A nanobody against a Frankia DNA-binding protein

This site on a DNA-binding protein from Frankia asks a binder to handle charge and grease side by side. An arginine-rich helical stretch runs into exposed phenylalanines and leucines, with an aspartate among them and a lysine in a nearby loop. The binder, a 122-residue nanobody, must cover the hydrophobic surface without leaving buried charges unpaired.

Target sequence: MRGVDTSVLGSGRRRAQFLTDFGRGLAQSRGKDKQALAVLREAERLAPELVRTHPLVRETVAVMLQRARANVGGRDLRGLAYRMGIA

Starting nanobody: QVQLAESGGGLVQAGGSLRLSCAASGRLSSFFIMGWFRQAPGKERDFVAGIFIRENTTYYADSVKGRFTITRDNYKNTLYLQMDSLKPEDTAVYYCKGLLPRPGPDDDGVVWGQGTLVTVSS

Modelled complex:
């Protein structure tokens, strides 16, 4: 990927992939869903279509939604899920 | 460009311990996030452990929590992964990865090393 055209839309794609890898890893840790969401939202900001359509990220967010059902304060999580078409 | 080099892998019996090193050619404090991933033959790359460098906040995959610990030495610019109570399932090539600020238009700031092999025998 180095040396590829660095237009604003293209320059964030590899960073977004890195952040989705770490964000999904955070979501595997108990009690880290707030940090996982923050990392996944930053990845979405950098590469919206890559993140919103990513099957493994969609699965991760779906699992996070299941954990958040007892807490209606999960507005940011529900917003991300909506933008991904899974809520 | 900053480079990362892993070392410390090897063969160990189940229940044993190893410490992996990830030496950076620049300052660790320059990274936003660093961490460890692993890949066993024929399997997808799995997240192991990560650290938000400036906050010094660590986090771990459930499969390694309580057994693995990230530490660091800012003087040597080296991140460590202490691996205790090793299991055959921990056998994999371990990679250190890091995210820097974007240093220029040709560099997305993603860095990772060549990997170090850990083999845990039954």
């Amino acid at each position: 990927m180095r040396g590829v055209d660095t237009s604003v839309l293209g320059s964030g794609r590899r960073r977004a992939q890195f952040l989705t890898d770490f964000g999904r890893g955070l979501a595997q840790s108990r009690g880290k869903d707030k940090q996982a969401l923050a990392v996944l939202r930053e990845a979405e900001r950098l590469a919206p279509e890559l993140v919103r359509t990513h099957p493994l990220v969609r699965e991760t967010v779906a699992v996070m939604l299941q954990r958040a059902r007892a807490n209606v304060g999960g507005r940011d999580l529900r917003g991300l899920a909506y933008r991904m078409g899974i809520a | 460009q900053v480079q990362l080099a892993e070392s410390g892998g090897g063969l160990v019996q189940a229940g044993g311990s190893l410490r992996l090193s990830c030496a950076a050619s620049g300052r660790l404090s320059s990274f936003f996030i660093m961490g460890w991933f692993r890949q066993a033959p024929g399997k997808e790359r799995d997240f192991v452990a990560g650290i938000f460098i400036r906050e010094n906040t660590t986090y771990y995959a459930d499969s390694v929590k309580g057994r693995f610990t990230i530490t660091r030495d800012n003087y040597k610019n080296t991140l460590y992964l202490q691996m205790d109570s090793l299991k055959p399932e921990d056998t994999a090539v371990y990679y250190c990865k890091g995210l820097l600020p974007r240093p220029g238009p040709d560099d997305d700031g993603v860095v990772w090393g060549q990997g170090t092999l850990v083999t845990v025998s039954s």

All structures and outcomes here are computed predictions of the interface, not measurements. Numbering is sequential along each chain, not by an antibody scheme. Each mutant is built on and compared with the reference, the best design so far. Replacements always refer to binder residues.

Mutant 1. Ile33Gly in CDR1 comes with Gly98Asp and Gly109Lys in CDR3. Ile33 packs against target Phe18 and Phe22, while the glycines graze target Phe18 and Arg15, respectively. Once these replacements are introduced, the nanobody becomes a far weaker predicted binder. No reliable pose emerges; lost packing or either new charge could be responsible.

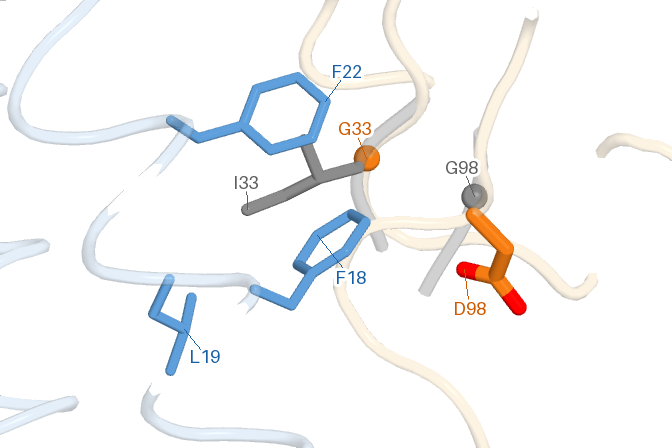
Ile33Gly and Gly98Asp overlaid on the reference pose near target Phe18, Leu19 and Phe22, with old side chains gray, new ones orange and target residues blue. The close-ups each come from a single predicted structure, whose polar contacts are dashed; a bond that most other predictions lack is treated as absent in the text.

Mutant 2. Tyr59Leu in CDR2 joins Lys97Met and Gly98Phe in CDR3. Tyr59 rests on target Leu26, Lys97 lies against target Phe18, and Gly98 brushes the same ring. With these introduced, predicted affinity falls. The complex is too uncertain to show which replacement is at fault.

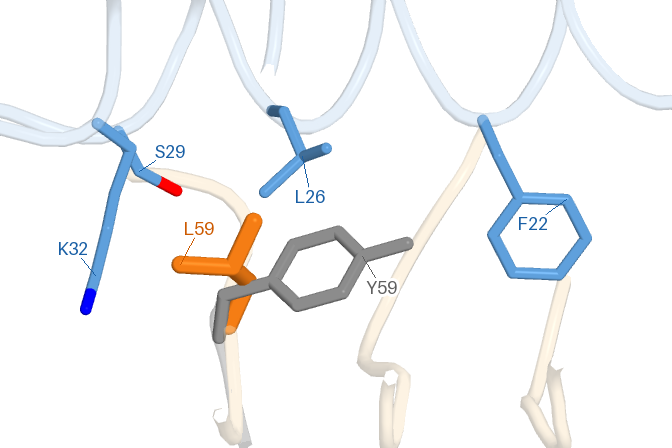
Tyr59Leu overlaid on the reference pose near target Phe22, Leu26, Ser29 and Lys32.

Mutant 3. Gly35Leu adds a side chain to CDR1 where the glycine just reaches target Phe22. The variant shows essentially unchanged predicted binding and is not kept. Leu35 packs against target Phe18 and Phe22, and binder Phe52 moves from target Leu26 to Phe22. Binder Phe37 loses target Phe22, however, and binder Leu99 loses target Leu19, so gains and losses seem to cancel.

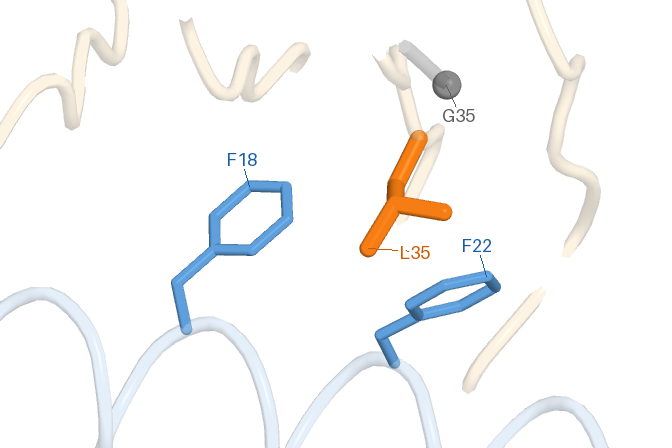
Gly35Leu beside target Phe18 and Phe22.

Mutant 4. Tyr59Trp, Leu99Asn and Asp108Ser come together. Tyr59 contacts target Leu26, and Leu99 in CDR3 covers target Arg15, Phe18 and Leu19. Asp108, also in CDR3, forms a salt bridge with target Arg14 and a backbone hydrogen bond with Arg15. This mutant is predicted to bind far more weakly than the reference. It has no dependable pose, and the effects of added bulk, lost hydrophobicity and lost charge cannot be separated here.

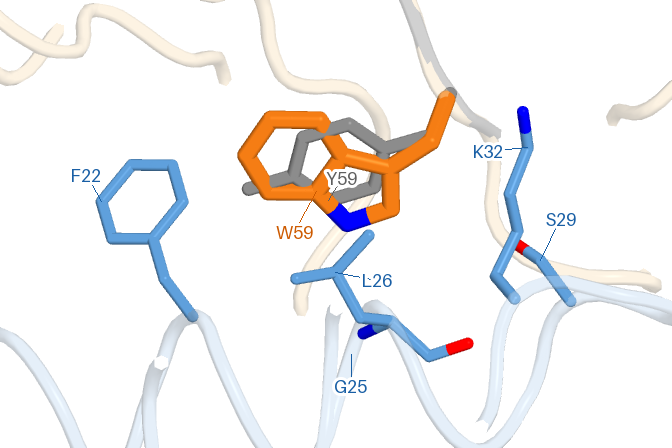
Tyr59Trp overlaid on the reference pose near target Phe22, Gly25, Leu26 and Lys32.

Mutant 5. Leu100Val, Pro105Gln and Gly109Asp all lie in CDR3. Leu100 makes a backbone hydrogen bond with target Arg15, Gly109 skims that arginine, and Pro105 has no lasting contact. Placed in the reference, they shift predicted binding very unfavorably. The model finds no convincing placement, perhaps because replacing a proline and a glycine reshapes the loop.

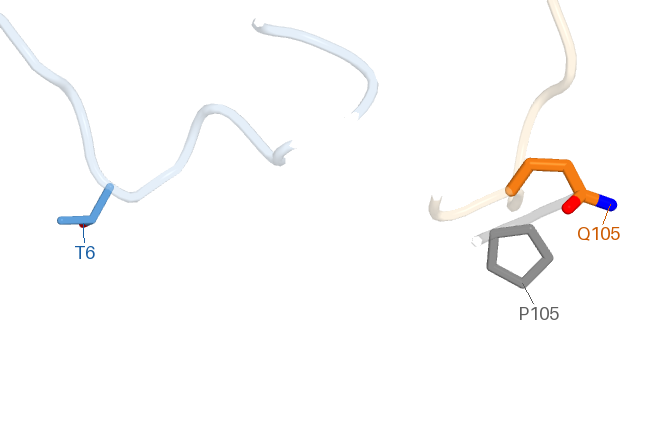
Pro105Gln with target Thr6.

Mutant 6. Gly50Lys puts a long, charged side chain in CDR2, where the glycine lightly touches target Phe22. It likely makes the nanobody a much looser binder. No trustworthy pose results, plausibly because there is little room for a side chain against the target helix.

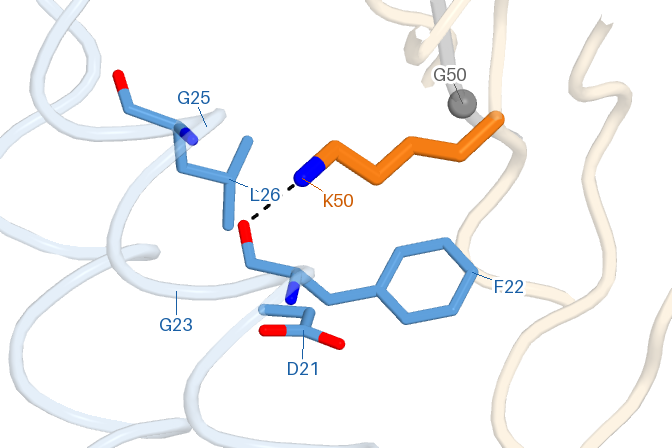
Gly50Lys near target Asp21, Phe22, Gly25 and Leu26.

Mutant 7. Gly98Lys replaces the CDR3 glycine that grazes target Phe18. Once it is introduced, the nanobody becomes a weaker predicted binder, with an unresolved pose. Aspartate and phenylalanine here also appear in poorer mutants, though with other replacements, so the position may need glycine's small size or flexibility.

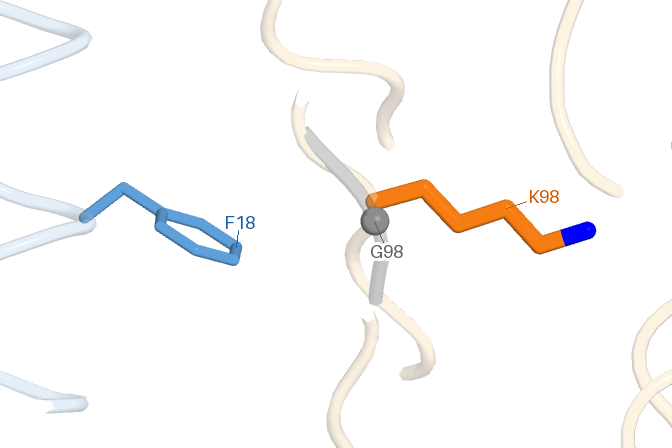
Gly98Lys beside target Phe18.

Mutant 8. Phe32Ala in CDR1 accompanies Gly109Asn and Val110Tyr in CDR3. Phe32 and Gly109 make only glancing contact with target Arg15, whereas Val110 sits against target Arg14, Arg15 and Phe18. With these introduced, predicted affinity falls steeply. Tyrosine might crowd the valine's niche, but without a reliable pose or separate replacements the cause stays open.

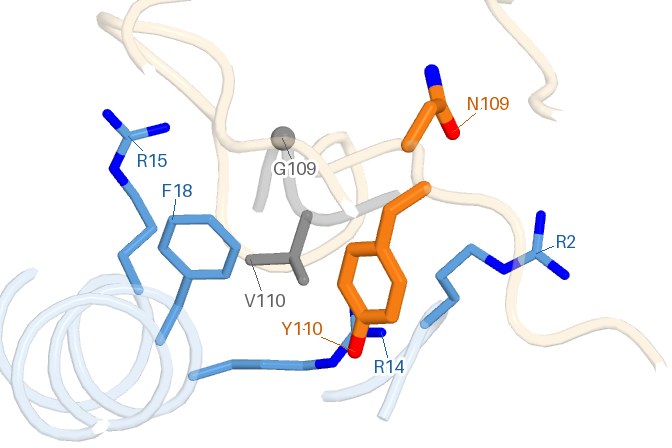
Val110Tyr and Gly109Asn overlaid on the reference pose near target Arg14, Arg15 and Phe18.

Mutant 9. Leu99His changes the CDR3 leucine lying on target Arg15, Phe18 and Leu19. The variant shows greatly reduced predicted binding and no settled pose. A flat, polar imidazole is probably a poor substitute for an aliphatic side chain on this hydrophobic patch.

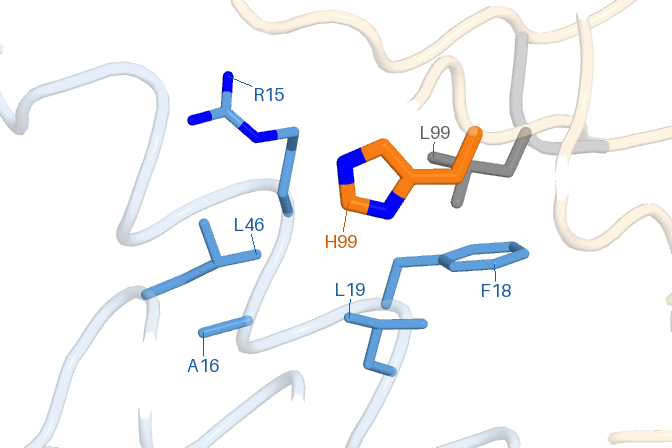
Leu99His near target Arg15, Phe18 and Leu19.

Mutant 10. Leu100His alters the next residue, which meets target Arg15 through a backbone hydrogen bond. This mutant is predicted to bind about as strongly as the reference, which stays in place. His100 only brushes Arg15, and the hydrogen bond is no longer seen. The side chain here appears to contribute little to the interface.

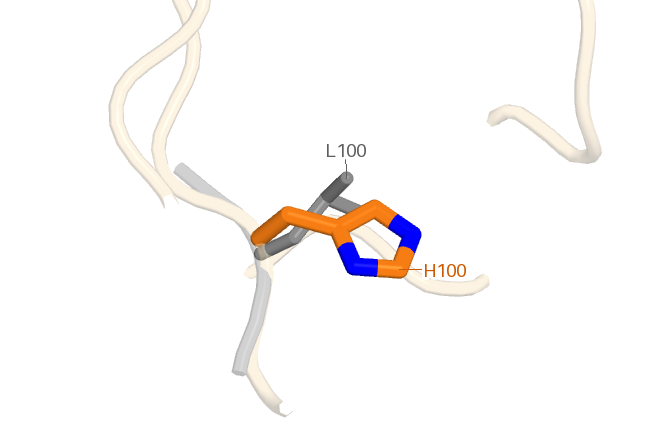
Leu100His, with no target residue near enough to be drawn.

Mutant 11. Tyr59Phe removes the hydroxyl from the CDR2 ring resting on target Leu26. Placed in the reference, it shifts predicted binding favorably and is carried forward. Phe59 packs against target Phe22 and Gly25 as well as Leu26. Without a hydroxyl to desolvate, the ring probably settles closer to the helix, where the glycine leaves room.

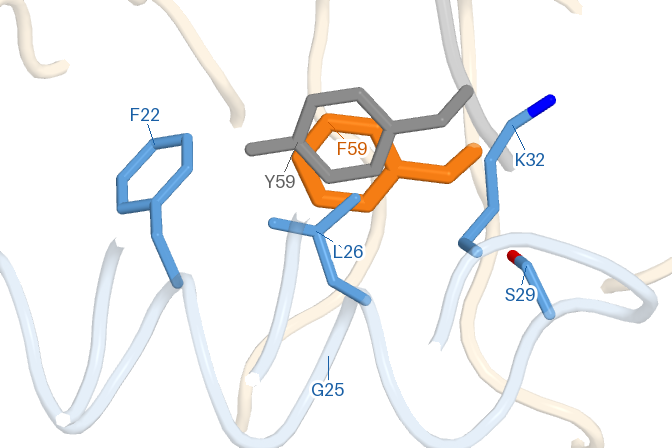
Tyr59Phe beside target Phe22, Gly25 and Leu26.

Mutant 12. Leu99Asn, now on its own, replaces the leucine that covers target Arg15, Phe18 and Leu19. It likely makes the nanobody a far looser binder than the reference. As with histidine, no credible pose remains, which suggests that this patch resists polar groups. This replacement alone could account for the result of mutant 4.

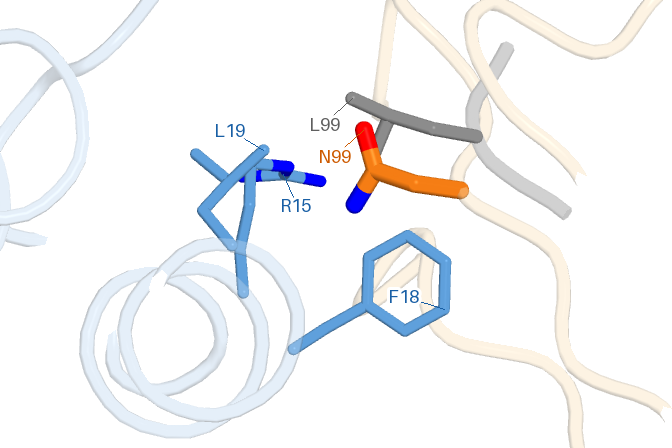
Leu99Asn near target Arg15, Phe18 and Leu19.

Mutant 13. Gly50Trp, Phe59Ala and Gly109Trp are combined. The glycines skim target Phe22 and Arg15, respectively, and Phe59 spans target Phe22, Gly25 and Leu26. Once these are introduced, the nanobody becomes a much weaker predicted binder with no clear placement. Crowding at position 50 would fit the lysine result, but losing the ring or enlarging position 109 could matter as much.

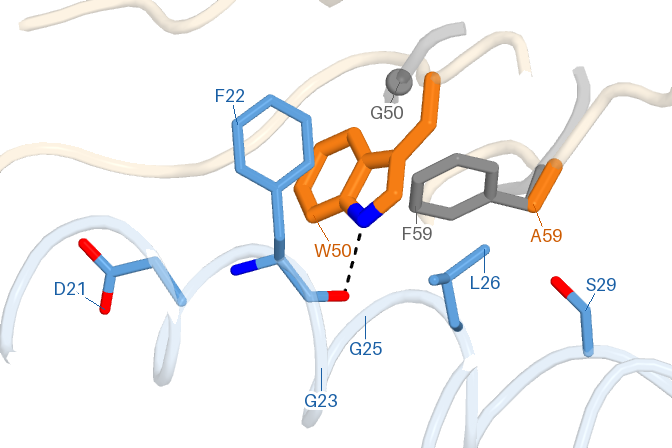
Phe59Ala and Gly50Trp near target Phe22, Gly25 and Leu26.

Mutant 14. Asp108Asn neutralizes a CDR3 residue that packs against target Ser11 and Arg14, pairs with the charge of Arg14, and makes a backbone hydrogen bond with Arg15. With it introduced, predicted affinity holds steady, and the reference is retained. Asn108 gives up the salt bridge but keeps the other contacts and adds a backbone hydrogen bond with Ser11. Binder Arg102 comes near the like charge of target Arg15, and binder Val110 loses contact with it. The salt bridge seems dispensable when polar bonding can compensate.

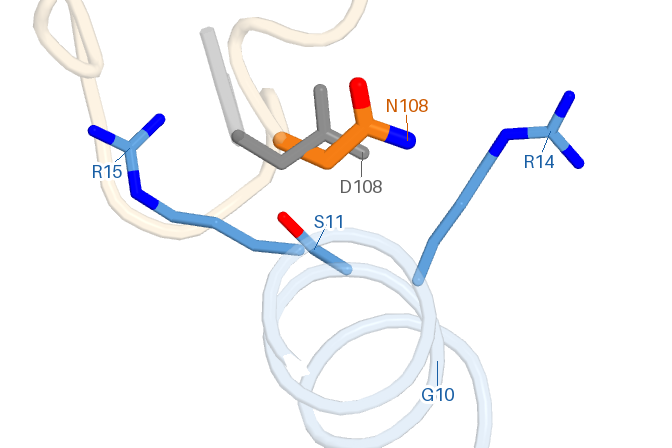
Asp108Asn beside target Ser11, Arg14 and Arg15.

Mutant 15. Asp108Leu makes the same residue, the partner of target Ser11, Arg14 and Arg15, nonpolar. The variant shows reduced predicted binding. Leu108 keeps the packing and the backbone bond with Arg15, but nothing replaces the salt bridge. Binder Arg102 also loses its contacts with target Ser11 and Arg15, and binder Ile33 leaves target Phe18. Taken with asparagine, this suggests that polarity matters more here than formal charge.

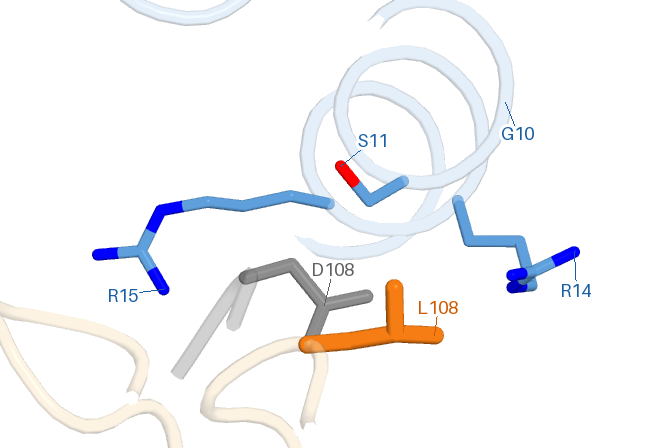
Asp108Leu beside target Ser11, Arg14 and Arg15.

Mutant 16. Leu99Ile moves the branch point of the side chain lying on target Arg15, Phe18 and Leu19. This mutant is predicted to bind more strongly and becomes the reference. Ile99 trades Arg15 for Phe22, giving it wholly hydrophobic partners. Binder Lys97 gains a salt bridge with target Asp21 and packing on Phe22, and framework Trp112 reaches target Phe18. Binder Ile33 and Phe47 lose target Phe18 and Phe22, respectively. Unlike histidine and asparagine, isoleucine keeps the position nonpolar, and its shape apparently seats CDR3 better.

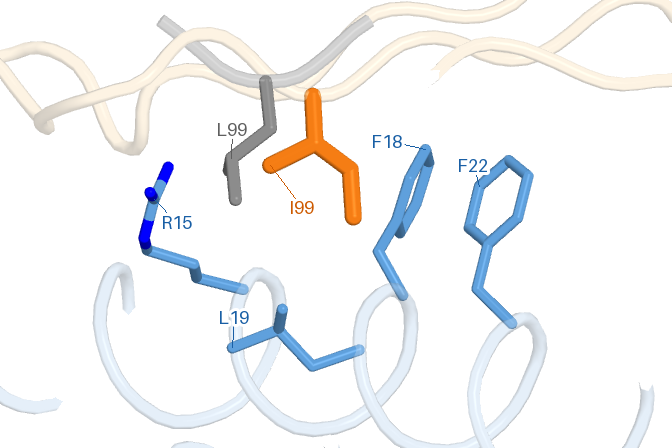
Leu99Ile beside target Arg15, Phe18, Leu19 and Phe22.

Mutant 17. Thr57Asp in CDR2 joins Gly104Thr and Asp108Glu in CDR3. Thr57 grazes target Lys32, Gly104 has no lasting contact, and Asp108 engages target Ser11, Arg14 and Arg15. Placed in the reference, they shift predicted binding favorably and are all kept. Asp57 forms a salt bridge with Lys32, while Thr104 still makes no persistent contact. Glu108 exchanges the Arg14 salt bridge for hydrogen bonds to the target backbone from Gly12 through Arg15, its extra length probably reaching free amides near the start of the helix. Both acids are plausible contributors, but neither is tested alone.

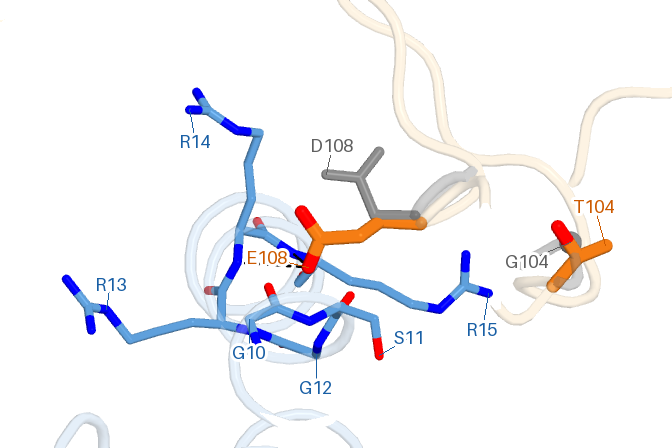
Asp108Glu and Gly104Thr, with target Gly10 through Arg15.

Mutant 17 is the best design overall, carrying Thr57Asp, Tyr59Phe, Leu99Ile, Gly104Thr and Asp108Glu. It is predicted to bind far better than the starting nanobody, with a confidently modelled interface.

Final nanobody: QVQLAESGGGLVQAGGSLRLSCAASGRLSSFFIMGWFRQAPGKERDFVAGIFIRENDTFYADSVKGRFTITRDNYKNTLYLQMDSLKPEDTAVYYCKGILPRPTPDDEGVVWGQGTLVTVSS

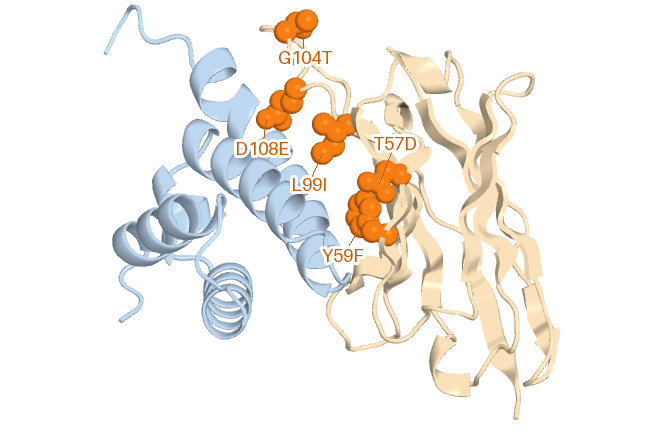
The whole final complex, with the target pale blue, the binder pale orange and side chains that differ from the start as orange spheres.

The predictions favor close nonpolar packing on target Phe18, Leu19, Phe22 and Leu26. The clearest evidence is for isoleucine at binder position 99 and phenylalanine at 59, with binder Ile33, Phe37, Phe52, Val110 and Trp112 completing the cover. Around this core they favor polar partners: binder Lys97 for target Asp21, and a hydrogen-bonding side chain at 108 for the start of the target helix. Glu108, and Asp57 facing target Lys32, are supported only as part of a combination. The final model also holds target Arg15 and Ser29 through backbone hydrogen bonds.

The predictions disfavor polar side chains at binder position 99, leucine at 108, and lysine at 50 or 98, where glycine is the safer choice. Gly109 is prudent to keep as well, although it is never replaced alone.